# Side-chain replacements in a minibinder against a Legionella metal-binding protein

The target is a metal-binding protein from Legionella, possibly a single domain of it.

Target sequence: MKICLKTLAKEANAQSFAIRLDHRLPPHVDGVCQLVCDIQVEERNDYYLLSLQARGDVRIICQRCLTAFPFLYENQTQIAICSQDEIAERLMEQYECIVLPGSQVDLTEILIDDLYLFTPEKHENLEDCDVETRSFIHEENEMHS

Starting binder sequence: SNVGRLSLREVKRGNVRTYLVRLRPEALEEYLEEVLEELRRAGLRIERGEDVILARNEAGDVLVEIHIFPEYSPPIIIIITRN

Computed backbone of the complex, before any changes:
Amino acid sequence: MKICLKTLAKEANAQSFAIRLDHRLPPHVDGVCQLVCDIQVEERNDYYLLSLQARGDVRIICQRCLTAFPFLYENQTQIAICSQDEIAERLMEQYECIVLPGSQVDLTEILIDDLYLFTPEKHENLEDCDVETRSFIHEENEMHS
Amino acid sequence: SNVGRLSLREVKRGNVRTYLVRLRPEALEEYLEEVLEELRRAGLRIERGEDVILARNEAGDVLVEIHIFPEYSPPIIIIITRN
């Protein structure tokens, strides 16, 4: 879903989207993801500030034990959308940055990348893996095939 | 080079910086080689695998990790740097 930053920057209120992600998902994300995404855009002098809140249930395939588990995905971020690397370098201590040649962004692409960047690839605690797997992979390096 | 780069996403969390780069398919190898040349000029040792490239300091610590996803459309590279 493509969004126009200039148009959205004129809106006073945050906009809400229901988004279905069903292709090109990270390998550790199982099946279809339904996310609710609230966005607000502010125009700055040389960048747009995208405020993004995304939430939904995500099904994770643990890369350690291969058992699927539910993960409640919530992400709140501010992303500076910049036309030049120099602008992003100035802002990256304060915001996440996207460098694009233009004023349109693909919200679907942003959310798919968020799944790659911000979801676990495995159970956060080894004890949530099955008992036999836990015994062999307590230290991940010792379970190399 | 910015030739063939469609977008760059930068995320900083703690001492880790992550760069997600979307590229035109024909630019993937050239972009990657420019990144590797920059790492070599910084004095890092390059260990190149099939889908993952590691750059280590003299002590053997991994300072840069590069993941290559040519199967995405457009393809992506994820670069993870550590202080």

Every structure and outcome here is a computed prediction, and none comes from measurement.

## Round 1

Q: The starting binder is the first parent sequence. Its L8 pairs backbones with target V99 and packs against it, R9 forms salt bridges with target E96 and D114, and Y72 grazes the target. How would you characterise the outcome of L8F+R9E+Y72N?

A: Predicted binding is greatly impaired, so the parent stays. No reliable pose emerges. Placing E9 beside two target acids plausibly causes repulsion, but the three effects cannot be separated.

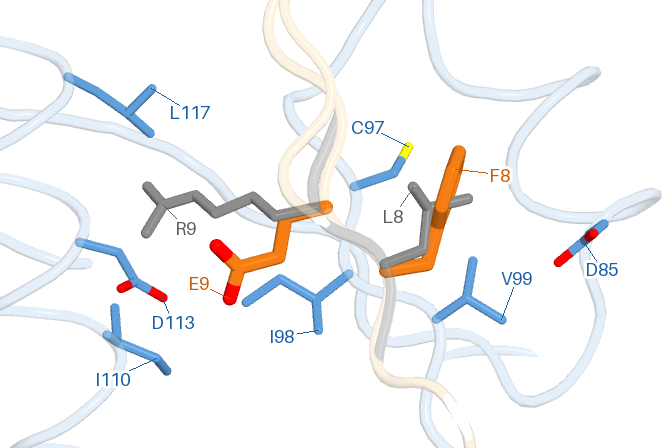
R9E and L8F are laid onto the parent's pose near target V99, I98 and D113, with old side chains gray, new ones orange and target residues blue. Each close-up shows one of several predicted models, with close polar atoms joined by dashes; only those that persist from model to model count as bonds in the text.

## Round 2

Q: Binder L8 contacts target V99, E10 contacts target M92 and C97, and R17 forms a salt bridge with target E93. Were the binder to carry L8F+E10K+R17E, how would it fare?

A: Likely worse than the parent, which is kept. The variant's placement is uncertain. Reversing the charge opposite target E93 may contribute.

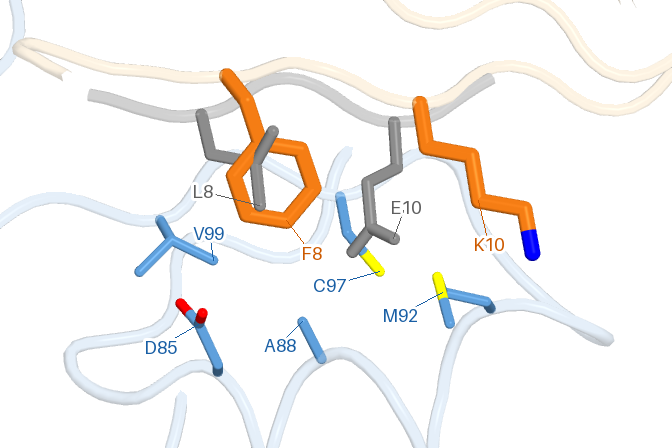
L8F and E10K appear with target M92, C97 and V99.

## Round 3

Q: Binder loop residue S73 makes a backbone hydrogen bond to target R24. Does binding get worse or better with S73E?

A: Better, by prediction, and S73E joins the parent sequence. The hydrogen bond persists, binder T18 gains packing against target L117, and binder Y72 hydrogen-bonds to the backbone of target L25. A negative charge may suit the nearby arginine, although no salt bridge appears.

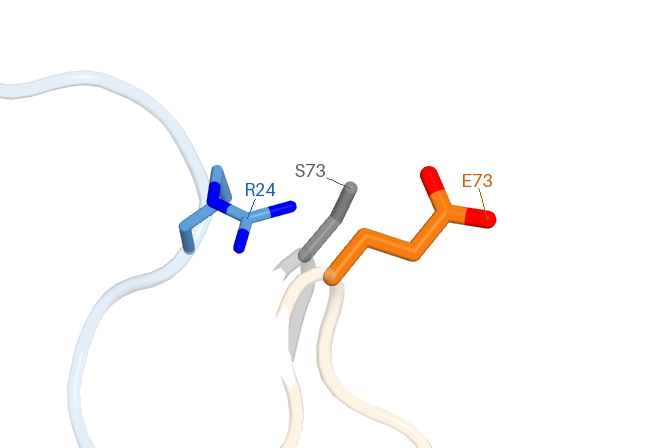
S73E is shown beside target R24.

## Round 4

Q: Binder R17 and R22 form salt bridges with target E93 and D113 respectively, and binder E73 hydrogen-bonds to target R24. Does R17N+R22F+E73Q do anything to binding?

A: Yes, it is predicted to weaken it greatly and is dropped. No dependable pose is found. Removing two arginines that pair with target acids is a plausible cause.

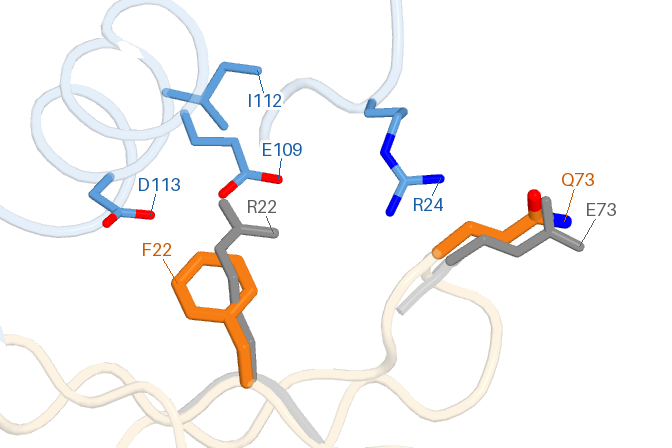
R22F and E73Q are laid onto the parent's pose near target R24, E109 and D113.

## Round 5

Q: Binder loop residues V3 and P70 and strand residue I79 make no steady target contact. Does V3P+P70D+I79T render the binder less effective?

A: No, it is predicted to be more effective, and all three replacements are carried forward. The new residues also lack steady contacts, and binder Y72 loses its hydrogen bond and packing with target Y116. The contacts do not explain the gain.

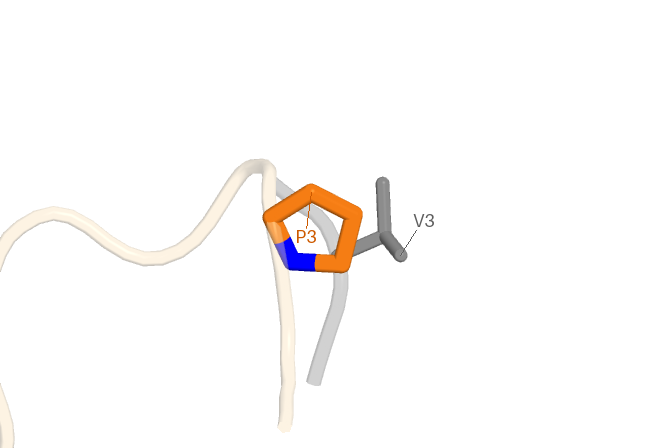
V3P is shown with no target residue close enough to draw.

## Round 6

Q: L8, in the binder's first strand, pairs backbones with target V99 and packs against it. How would you characterise the outcome of L8V?

A: Predicted binding is impaired, so L8 stays. Valine keeps the backbone bond but loses the packing, perhaps because it is shorter. Binder E71 gains contact with target P27.

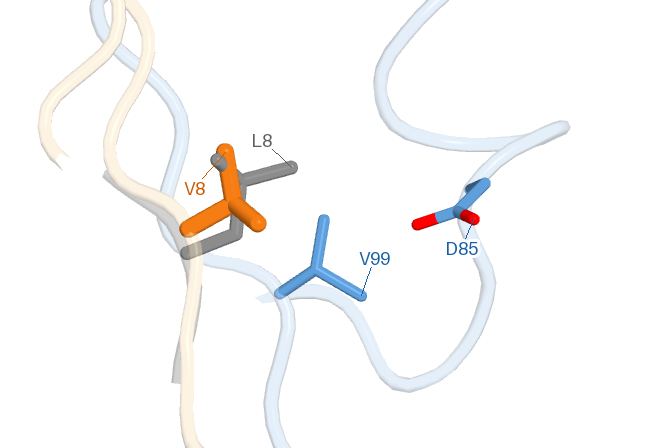
L8V appears with target D85 and V99.

## Round 7

Q: Binder strand residue F69 rests against target P27 and Y116. Were the binder to carry F69Q, how would it fare?

A: Likely far worse than the parent, which keeps F69. Glutamine only brushes those residues. Proline and tyrosine rings make good partners for an aromatic ring, and a flexible polar amide is probably a poor substitute.

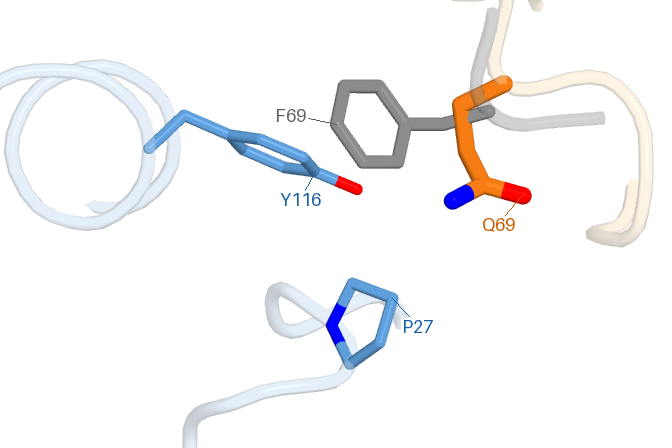
F69Q is shown with target P27 and Y116.

## Round 8

Q: Binder loop residue Y72 lies against target R24. Does binding get worse or better with Y72S?

A: Neither, by prediction, and the parent stays. Serine hardly reaches target R24, while binder E71 gains packing with target P27. The tyrosine ring appears dispensable here.

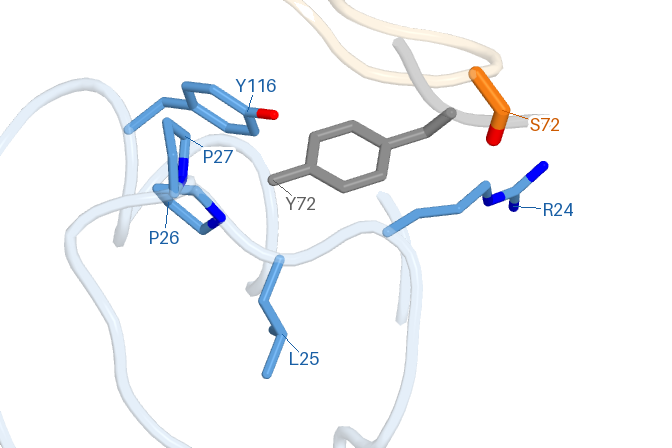
Y72S appears with target R24, P27 and Y116.

## Round 9

Q: In the current parent's model, binder E73 only grazes target R24. Does E73D do anything to binding?

A: Yes, it weakens predicted binding, so E73 stays. Aspartate makes a backbone hydrogen bond to target R24, and binder R22 no longer sits close to that like charge. Neither change explains the loss, though side-chain length may matter.

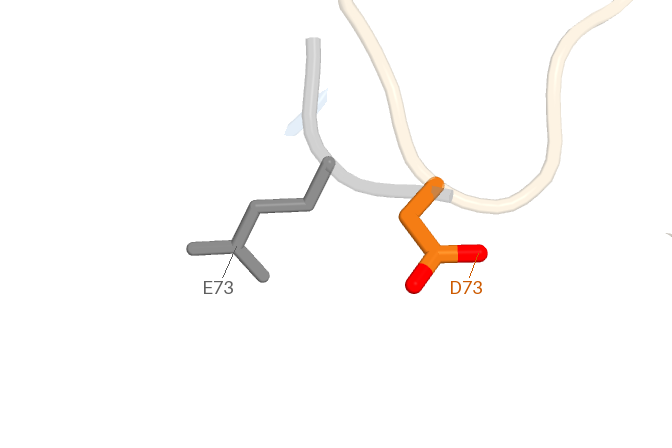
E73D is shown with the old binder laid onto the new pose and no target residue near enough to draw.

## Round 10

Q: Binder E10 contacts target M92 and C97, L20 packs against target D113 and L117, and E73 grazes target R24. Does E10R+L20Q+E73K render the binder less effective?

A: Yes, it is predicted to be far less effective and is dropped. The variant cannot be placed reliably. Q20 may spoil nonpolar packing, and K73 may repel target R24, but neither is tested alone.

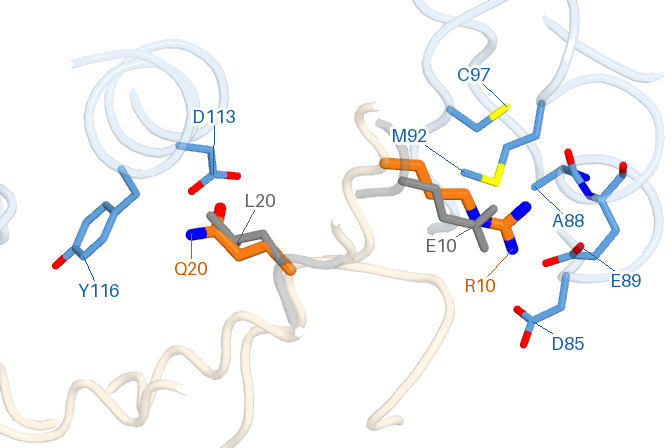
E10R and L20Q are laid onto the parent's pose near target E89, M92 and D113.

## Round 11

Q: Binder E10 pairs backbones with target C97 and packs against target M92, close to the like charge of target E89. How would you characterise the outcome of E10L?

A: Predicted binding improves, and E10L enters the parent sequence. Leucine keeps the backbone bond and the packing. It probably helps by removing repulsion and giving the methionine a nonpolar neighbour.

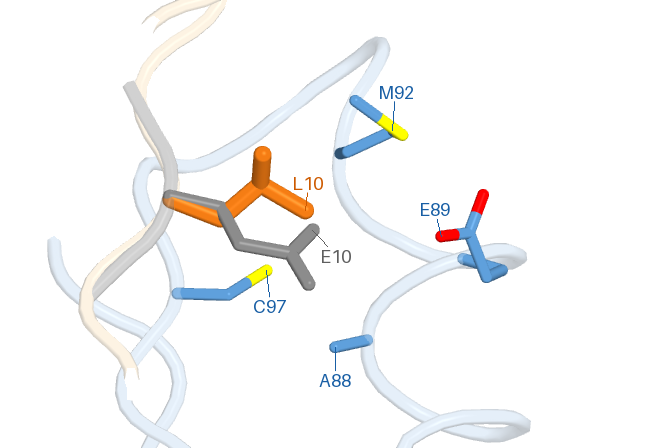
E10L appears with target A88, E89, M92 and C97.

## Round 12

Q: Binder R13 forms a salt bridge with target E96 and lies against target F118. Binder R22 pairs with target E109 and D113, and binder E73 hydrogen-bonds to target R24. Were the binder to carry R13A+R22Q+E73M, how would it fare?

A: Likely far worse than the parent, which stays. A13 has no steady contact, Q22 only hydrogen-bonds to target D113, and M73 skims target R24. Binder I76 and I78 also lose their packing with target Y116. The missing salt bridges probably contribute.

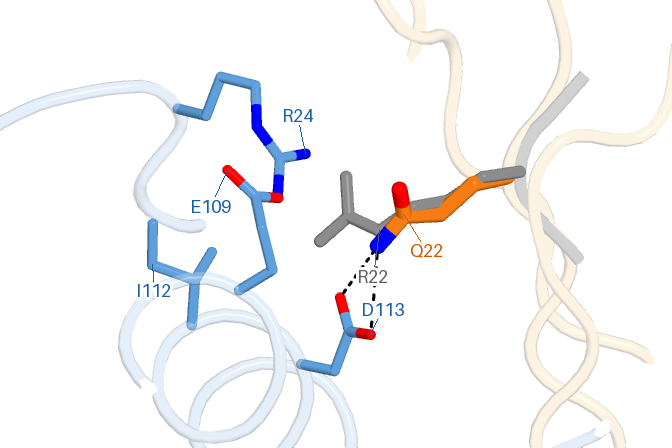
R22Q is shown with target R24, E109 and D113.

## Round 13

Q: Binder strand residue H67 has no steady target contact. Does binding get worse or better with H67F?

A: Most likely neither, as modelled, so H67 stays. Phenylalanine also makes no lasting contact, suggesting that this position lies outside the interface.

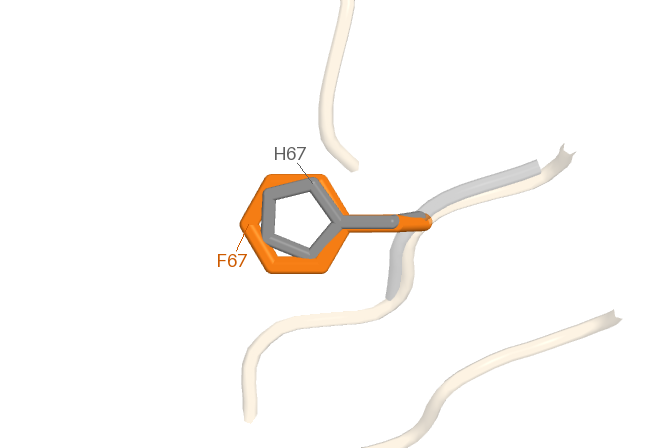
H67F is shown with no target residue within drawing distance.

## Round 14

Q: In the parent that now carries L10, binder F69 still packs against target P27 and Y116. Does F69Q do anything to binding here?

A: Yes, it again greatly weakens predicted binding and is dropped. This time glutamine keeps both contacts, although others go, including binder I76 with target Y116 and the salt bridge from binder R22 to target E109. Touching this patch seems insufficient without a large nonpolar ring.

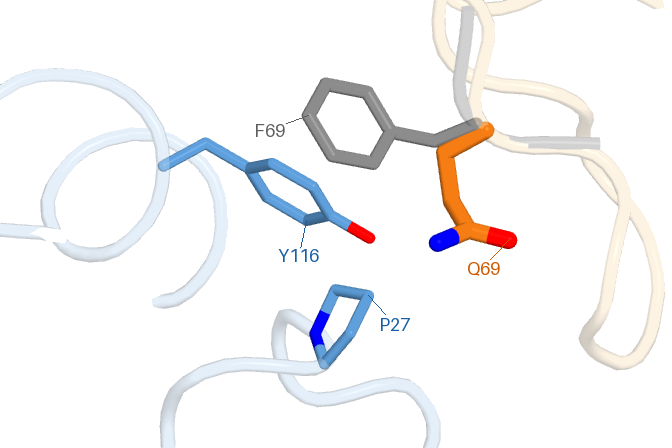
F69Q appears beside target P27 and Y116.

## Round 15

Q: Binder loop residue E58 makes no steady target contact. Does E58D render the binder less effective?

A: No, it is predicted to be about equally effective, and the parent stays. Aspartate keeps the charge and likewise makes no lasting contact, so the target probably senses little difference.

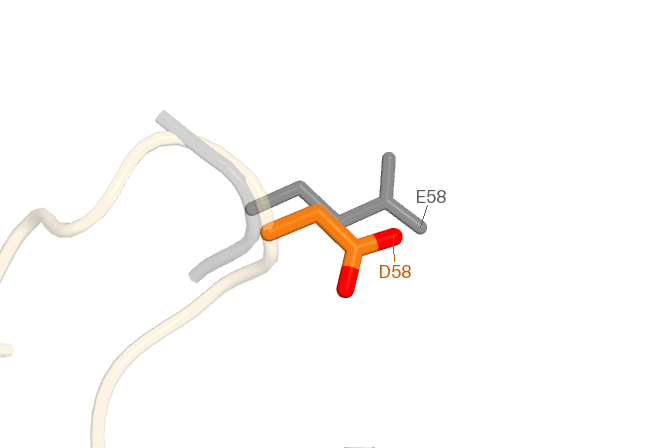
E58D is shown with no target residue close enough to draw.

## Round 16

Q: Binder loop residue P75 has no steady target contact. How would you characterise the outcome of P75I?

A: Predicted binding is essentially unchanged, so P75 stays. Isoleucine packs against target Y116 while binder I76 loses that contact. At target R24, binder E73 trades its backbone bond for a salt bridge, and binder Y72 loses its packing. Gains and losses may cancel.

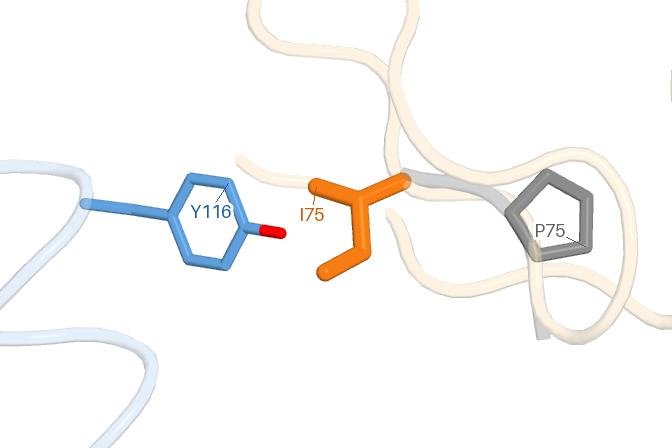
P75I appears with target Y116.

## Round 17

Q: Binder R9 forms salt bridges with target E96 and D114, K12 forms one with target E93, and I78 packs against target Y116 and L117. Were the binder to carry R9Y+K12S+I78Y, how would it fare?

A: Likely far worse than the parent, which is kept. Y9 hydrogen-bonds to target E96 and D114, S12 only brushes target M92, and Y78 retains target L117 but not Y116. Neutral hydrogen bonds may not replace charge pairing, though the lost packing could also matter.

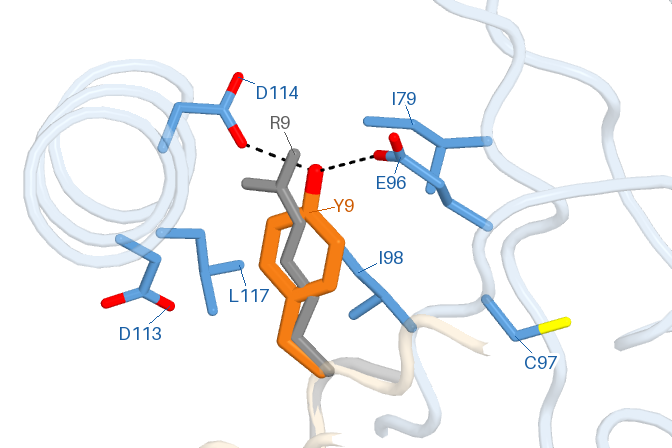
R9Y is shown with target E96, I98, D114 and L117.

## Round 18

Q: Binder L8 still pairs backbones with target V99 and packs against it. With binder L10 now present, does binding get worse or better with L8V?

A: Neither, by prediction, and L8 stays. Valine again keeps the backbone bond and loses the packing, while binder L10 gains packing against target C97. That may offset the loss, which would account for the difference from round 6.

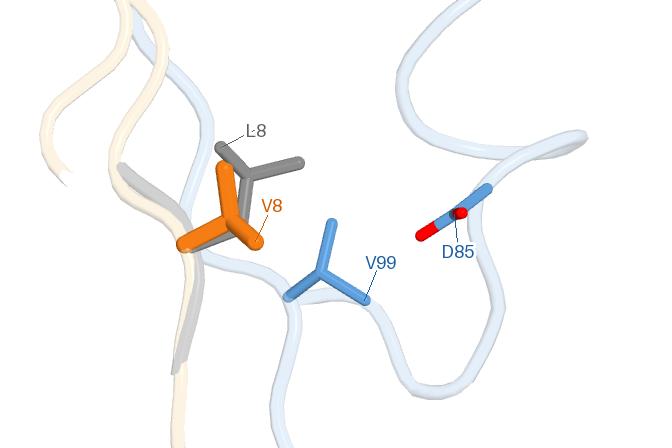
L8V is shown near target D85 and V99.

## Round 19

Q: S1, at the binder's N-terminus, lightly touches target D85. Does S1N render the binder less effective?

A: No, it is predicted to be about equally effective, and the parent stays. Asparagine grazes target E86 instead, and both contacts are probably too slight to matter.

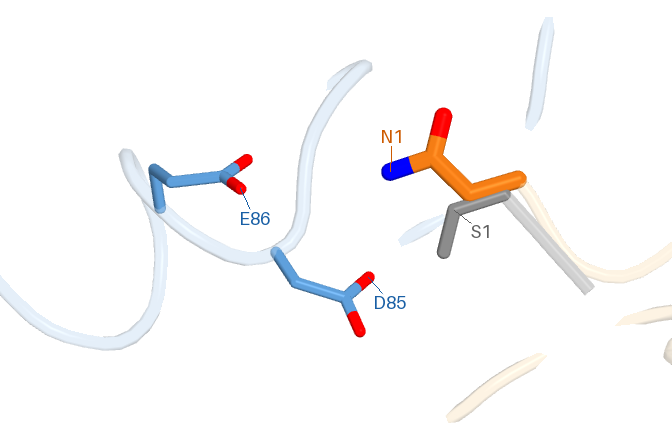
S1N appears with target D85 and E86.

## The final design

The best design carries V3P+E10L+P70D+S73E+I79T. It is predicted to bind far better than the starting binder, and its interface is modelled with confidence.

Final sequence: SNPGRLSLRLVKRGNVRTYLVRLRPEALEEYLEEVLEELRRAGLRIERGEDVILARNEAGDVLVEIHIFDEYEPPIIITITRN

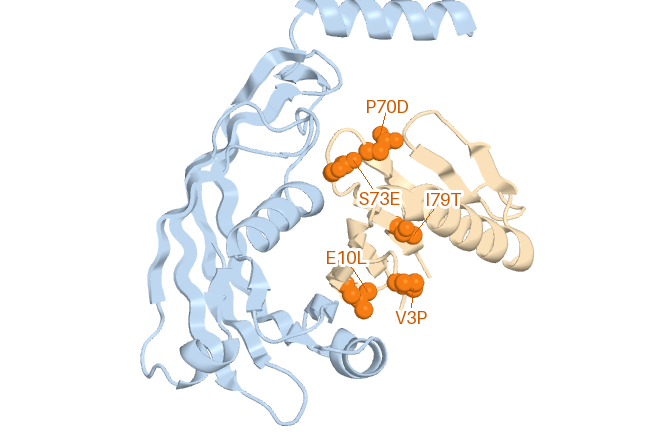
The whole final complex shows the target in pale blue and the binder in pale orange, with side chains that differ from the start as orange spheres.

## What this target wants from a binder

The predictions favor a binder strand that pairs backbones with target V99 and C97 through positions 8 and 10. Leucine suits both. At position 10 it outperforms glutamate beside target M92 and E89, while valine at position 8 is at best neutral.

They also favor positive side chains facing the target's acids: binder R5 with target D85, R9 with E96 and D114, K12 and R17 with E93, R13 with E96, and R22 with E109 and D113. Every variant that replaces any of these is predicted to bind worse, although each includes other replacements and R5 is untested.

Nonpolar packing completes the modelled interface. Binder F69 against target P27 and Y116 has the clearest support, while binder V11, L20, I76 and I78 cover target Y116, L117 and F118. Near target R24, glutamate is favored over serine or aspartate at binder position 73. Binder positions 1, 58, 67, 72 and 75 tolerate the single replacements tried.

The predictions argue against placing acids opposite the target's acids, giving up salt bridges for neutral side chains, or exchanging the aromatic ring at binder position 69 for a polar amide.